Scientist: How does a small helical binder hold on to a site made largely of polar loops, where aspartates and exposed backbone lie beside a few hydrophobic side chains? The target is a Ricin B lectin domain-containing protein from Rhizoctonia solani.

Its sequence is: MTFGPGVYYLVNVKSARHEDLDSLTQESPIAALDLSGGDQRTILAFPLHRGENQKWEFIPAGGENIYHIRNVGYGKFVTFPDDANDGKQVIATDGPREWEVRTGYEGVNVKDERESIRIFHPGTEQNIDLKDHGDTTAGNCIQLWGKTPGQGQAWYAIPAY

The starting minibinder, of 63 residues, is: MEELFELLRKYGGYSEEEIEDVKKIIAGNTPEAIQKIINAIKLDPVLAKAYLKAVKAWKKRNQ

Co-folded model of the target and the binder:
Amino acid sequence: MTFGPGVYYLVNVKSARHEDLDSLTQESPIAALDLSGGDQRTILAFPLHRGENQKWEFIPAGGENIYHIRNVGYGKFVTFPDDANDGKQVIATDGPREWEVRTGYEGVNVKDERESIRIFHPGTEQNIDLKDHGDTTAGNCIQLWGKTPGQGQAWYAIPAY
Amino acid sequence: MEELFELLRKYGGYSEEEIEDVKKIIAGNTPEAIQKIINAIKLDPVLAKAYLKAVKAWKKRNQ
Repeated sequence: MTFGPGVYYLVNVKSARHEDLDSLTQESPIAALDLSGGDQRTILAFPLHRGENQKWEFIPAGGENIYHIRNVGYGKFVTFPDDANDGKQVIATDGPREWEVRTGYEGVNVKDERESIRIFHPGTEQNIDLKDHGDTTAGNCIQLWGKTPGQGQAWYAIPAY
Repeated sequence: MEELFELLRKYGGYSEEEIEDVKKIIAGNTPEAIQKIINAIKLDPVLAKAYLKAVKAWKKRNQ
């Protein structure tokens, strides 16, 4: 896996596997990880608009493929409250949390052969999941959930420098 | 459904043509799916303009 530190849009495989990821424009209908400006806490899937609140910085956090994930627009870190349980809402807060990046959905992007990633609570099978089996509807929630074979837990990391 | 259109007009400045395009886009959506869009825009009204980018992309694909 060739993923590394950097700033990315995170676009859900279920919405984006047939897109030309190298030529994505601001007018793309694909679902991207989005930190709501209304509360700077709620993370949701929303069509890619390339705003700063859709840019996510992966900062090395002391282990191989271990990162803090920081929203560029608001400087908040991806986390979850309390214990790591299936269905736990994934949110942003001021405190960083470690995430483990692994290889994603087994298939590749149909148009540009790009591979995806999955983002795990370290040492577990719980990962960042687009709720309701990867429902790409604008505004859908992001949760922590046990690994499934589905595309709704896989993300293309598109450089956003 | 009417709540969505009012939010889009108020915060996104959508024309009636753009509203008609939205109606076509959401025609197959469940009320629950439409409510998710409404809730996202109510929480962060700037998303009404961001959603217009998706409407335009949909229109290009269906021409």

Colleague: It has to compensate for the water it displaces from those polar groups. At the start, the binder's third helix lies against target loops around S36 and T137, and its fourth covers target F46, P47 and H49. All structures and outcomes here are predicted by computation, with nothing measured.

Scientist: What does the first trial, I25Y in the binder's second helix, do?

Colleague: It is predicted to be neutral. The isoleucine has no steady partner on the target, and tyrosine only grazes target L24 and P29, while binder K53 loses its hold on target H49. The starting design stays.

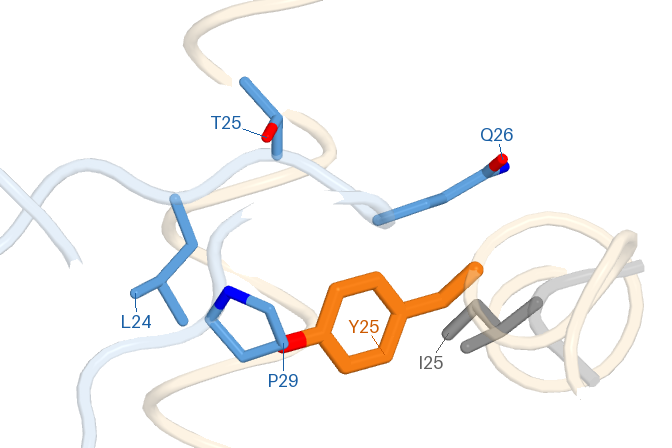
I25Y near target L24 and P29, with the old side chain gray, the new one orange and target residues blue. Only one of the repeated predictions is pictured each time, with dashes for its possible hydrogen bonds; only those that persist from model to model count as bonds in the text.

Scientist: And D44N, in the binder loop between the third and fourth helices?

Colleague: That swap is predicted to weaken binding and is dropped. The aspartate rests against target G37 and G38 and hydrogen-bonds to the G37 backbone. The asparagine variant cannot be placed reliably, so its contacts offer no explanation.

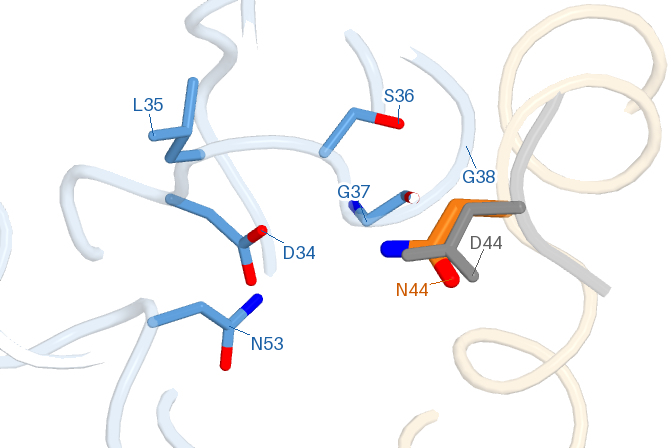
D44N overlaid on the earlier design's pose, near target D34, G37 and G38.

Scientist: What about L47K, in the fourth helix?

Colleague: It is predicted to strengthen binding greatly. Leucine lies against target F46; lysine keeps that contact and adds a salt bridge to target D34. Its hydrocarbon stem and charged tip probably suit a spot where an aromatic ring adjoins an acid. Some contacts made by binder K53 and A54 disappear, and binder D44 now sits near the like charge of target D34, yet this becomes the best design so far.

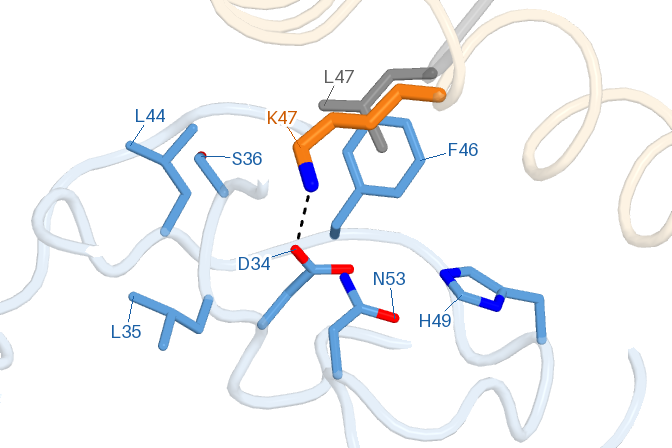
L47K beside target D34 and F46.

Scientist: With K47 in the binder, how does D44E fare?

Colleague: The prediction is strongly deleterious, so D44 stays. Aspartate here hydrogen-bonds to the backbone of target G37 and G38, whereas the glutamate variant has no dependable placement. Keeping the negative charge is evidently not enough.

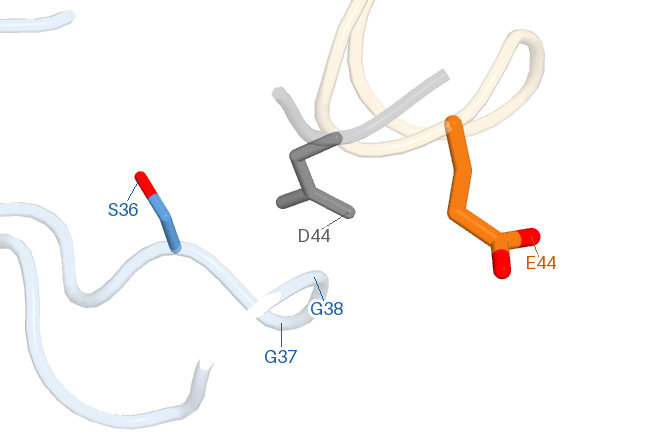
D44E overlaid on the earlier design's pose, near target S36, G37 and G38.

Scientist: What happens with A50L, in the fourth helix?

Colleague: This swap is predicted to be beneficial and is carried forward. Both residues touch target H49, but the larger leucine may cover its ring better. Nearby contacts shift too: binder I37 gains target T137 as binder K36 loses it, binder Y51 and A54 leave target L24, and A54 regains target P47.

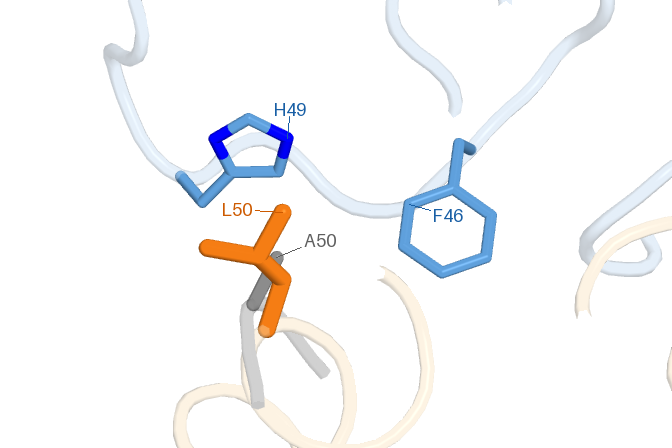
A50L beside target F46 and H49.

Scientist: And A33Q, in the third helix?

Colleague: Binding is predicted to strengthen. Alanine simply touches target T137, while glutamine lies against both D135 and T137 of the target and hydrogen-bonds to each. An amide that can donate and accept hydrogen bonds seems well matched to this polar loop. Binder Y51 also reaches target A138. The best design so far now carries Q33, K47 and L50.

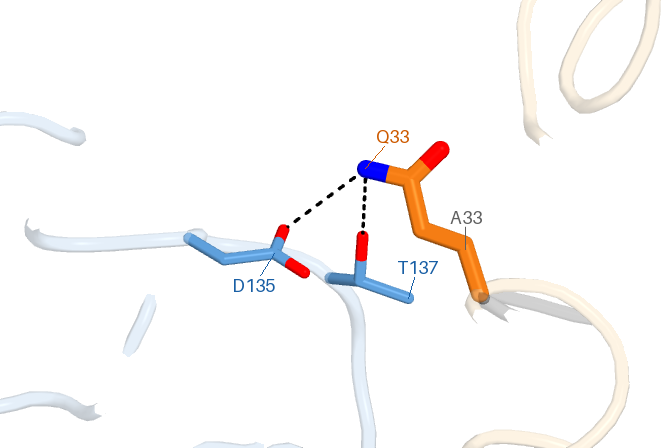
A33Q beside target D135 and T137.

Scientist: What does Q33Y do at that same position?

Colleague: It is predicted to weaken binding sharply, so Q33 remains. Tyrosine still touches target D135 and T137, but trades the hydrogen bonds to them for one to target D132. Binder K36 also loses its salt bridge to target D135 and its contact with target G139. The rigid ring may disturb a polar arrangement that glutamine fits into.

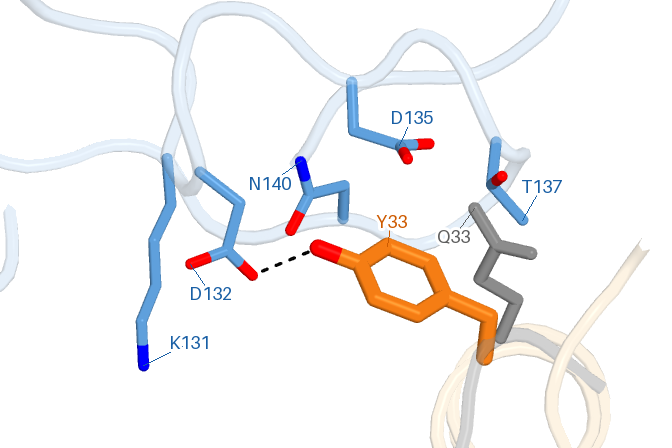
Q33Y among target D132, D135 and T137.

Scientist: How does K47R compare with the best design so far?

Colleague: It is predicted to be deleterious, and lysine is kept. Arginine preserves the contacts with target D34 and F46 and adds a hydrogen bond to target S36. However, binder L43 exchanges its packing against target S36 and D39 for a backbone hydrogen bond to target G38, and binder Y51 leaves target A138. The broader charged group may cost its neighbours more than it contributes.

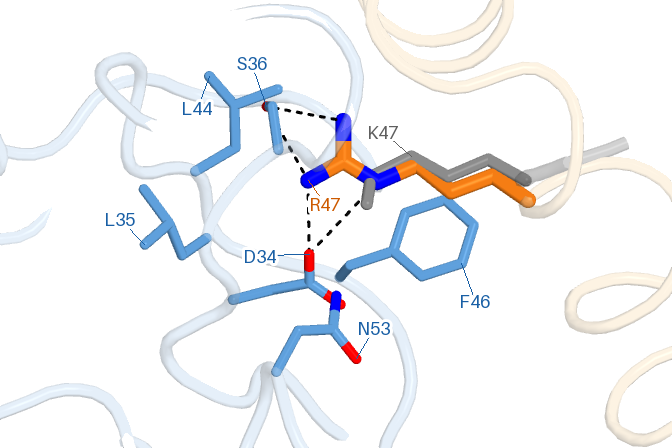
K47R beside target D34, S36 and F46.

Scientist: What about R61H, near the end of the fourth helix?

Colleague: The predicted effect is neutral, and the swap is not kept. Arginine has no lasting target contact. Histidine touches target E27, outside the main site, to no apparent benefit.

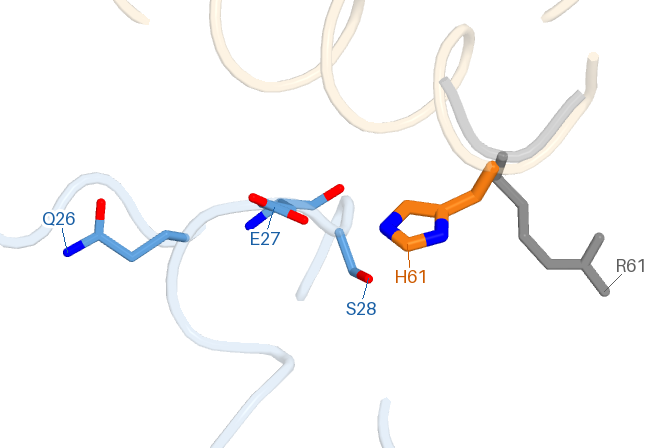
R61H near target Q26, E27 and S28.

Scientist: And K36L, in the third helix?

Colleague: It is predicted to be neutral, so K36 stays. Lysine forms salt bridges with target D132 and D135 and a hydrogen bond with target N140. Leucine gives those up, but still lies against target G139 and N140 and adds T137. Perhaps the salt bridges barely repay the cost of taking charges out of water, so nonpolar packing can replace them.

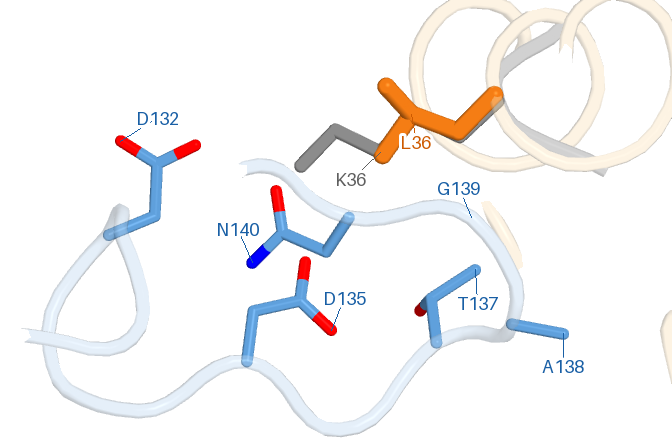
K36L among target D132, D135, T137 and N140.

Scientist: What comes of Y51F, in the fourth helix?

Colleague: Predicted binding is essentially unchanged, and tyrosine is retained. Phenylalanine keeps the contacts with target F46 and P47 and loses the one with A138. That suggests the hydroxyl adds little to what the ring provides.

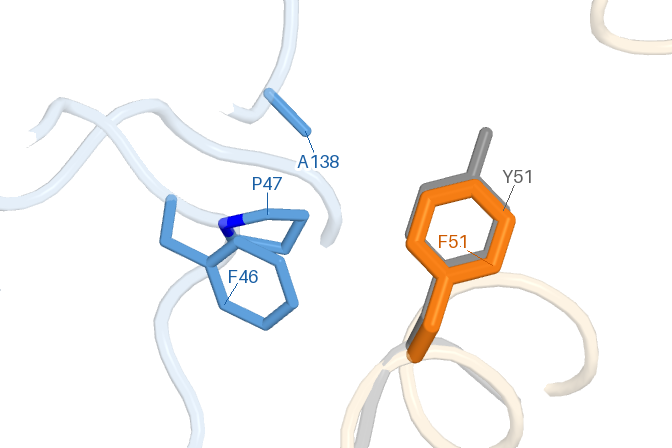
Y51F beside target F46, P47 and A138.

Scientist: Back in the binder's loop, how does D44P fare?

Colleague: It is predicted to be strongly deleterious and is discarded. Aspartate sits against target S36 and G37, hydrogen-bonded to the G37 backbone; with proline, no trustworthy arrangement emerges. Proline restricts the backbone and lacks a polar side chain, either of which might matter, but there are no contacts to check that against.

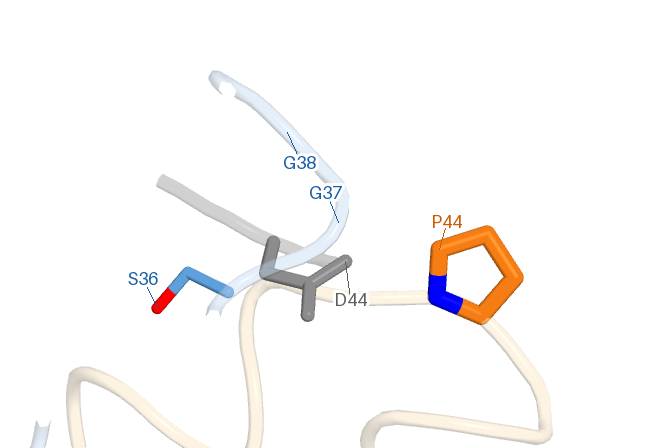
D44P overlaid on the earlier design's pose, near target S36, G37 and G38.

Scientist: What does W58I do in the fourth helix?

Colleague: This trial is predicted to be neutral. Tryptophan makes no consistent target contact, while isoleucine touches target P29 and binder K53 reaches target E27. These peripheral contacts seem to count for little, and W58 stays.

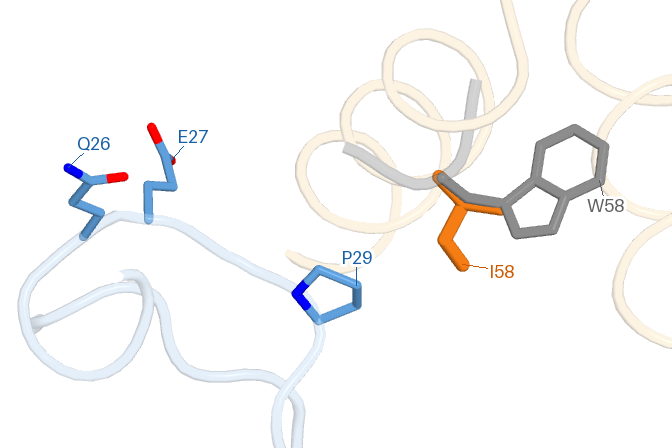
W58I near target E27 and P29.

Scientist: And D44Q?

Colleague: It is predicted to leave binding about the same, so D44 remains. Glutamine keeps the hydrogen bond to the target G37 backbone and removes the like charge near target D34. Binder I37, L43 and R61 gain contacts with target A138, G38 and T25, respectively. Glutamine is as long as glutamate and uncharged like asparagine, so neither length nor charge alone explains this position, although the asparagine trial uses an earlier design.

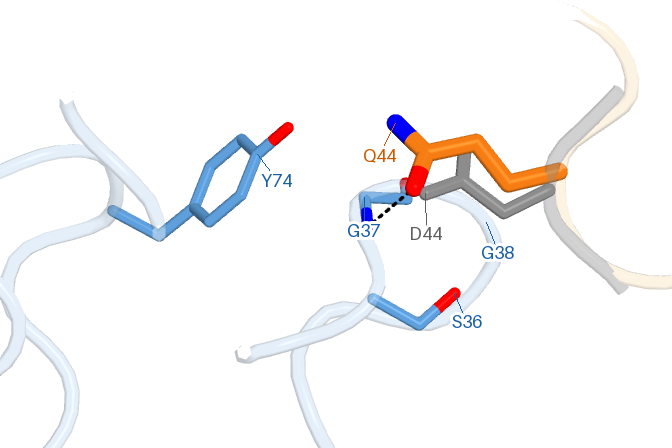
D44Q beside target S36, G37 and G38.

Scientist: What about N29T, in the binder loop before the third helix?

Colleague: Weaker binding is predicted, and the swap is dropped. Asparagine only brushes target T137, threonine has no steady contact, and binder Y51 loses target A138. Such small changes do not clearly explain the result.

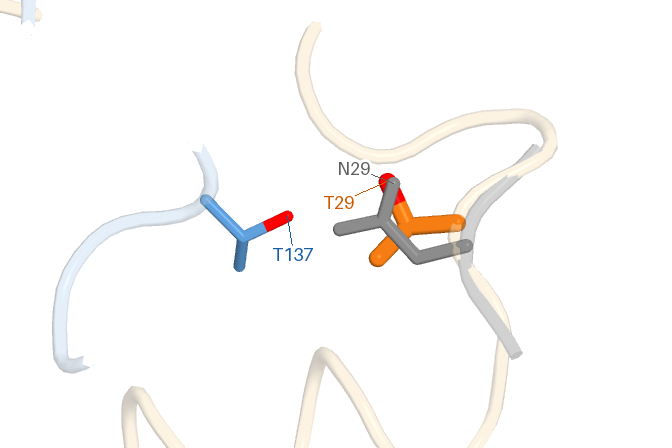
N29T near target T137.

Scientist: How does K36I turn out?

Colleague: It is predicted to be neutral, leaving lysine in place. Like leucine, isoleucine gives up the salt bridges and hydrogen bond while resting against target T137, G139 and N140. This again suggests that packing can stand in for charge here.

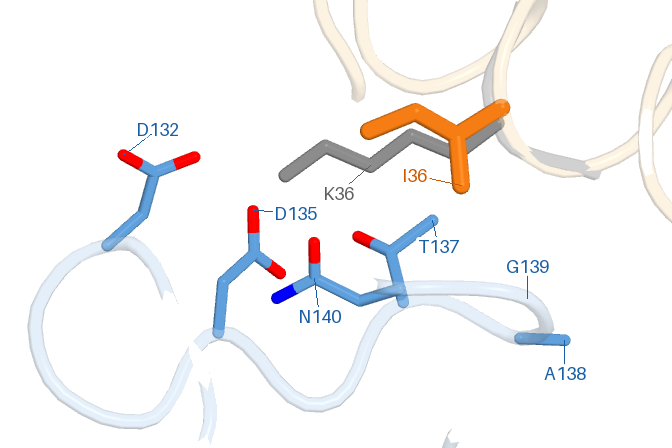
K36I among target D132, D135, T137 and N140.

Scientist: And W58F?

Colleague: The prediction is neutral, and the swap is not adopted. Neither aromatic residue holds a steady target contact. A backbone hydrogen bond appears between binder I37 and target A138, without evident benefit.

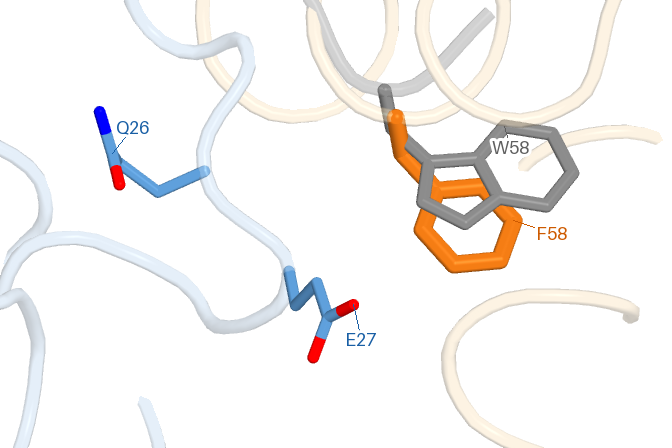
W58F near target Q26 and E27.

Scientist: Which design is best overall?

Colleague: The one combining A33Q, L47K and A50L. It is predicted to bind far better than the start, and its interface is modelled with confidence.

Its sequence is: MEELFELLRKYGGYSEEEIEDVKKIIAGNTPEQIQKIINAIKLDPVKAKLYLKAVKAWKKRNQ

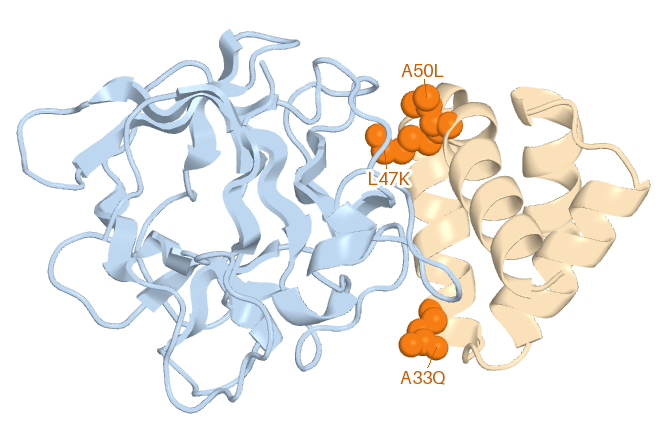
The final complex, with the target pale blue, the binder pale orange and side chains that differ from the start as orange spheres.

Scientist: So what does this target want from a binder?

Colleague: The predictions favor lysine at binder position 47, spanning target F46 and D34; glutamine at 33, hydrogen-bonding to target D135 and T137; and leucine at 50, against target H49. Binder I37 and L43 rest on the target's loops. Either tyrosine or phenylalanine at binder 51 covers target F46 and P47, and binder 36 accepts lysine, leucine or isoleucine. At binder 44, aspartate or glutamine maintains the hydrogen bond to the target G37 backbone.

They disfavor a binder with tyrosine at 33, arginine in place of lysine at 47, threonine at 29, or asparagine, glutamate or proline at 44. The peripheral swaps at 25, 58 and 61 make little predicted difference; the gains come from better matching side chains that already face the site.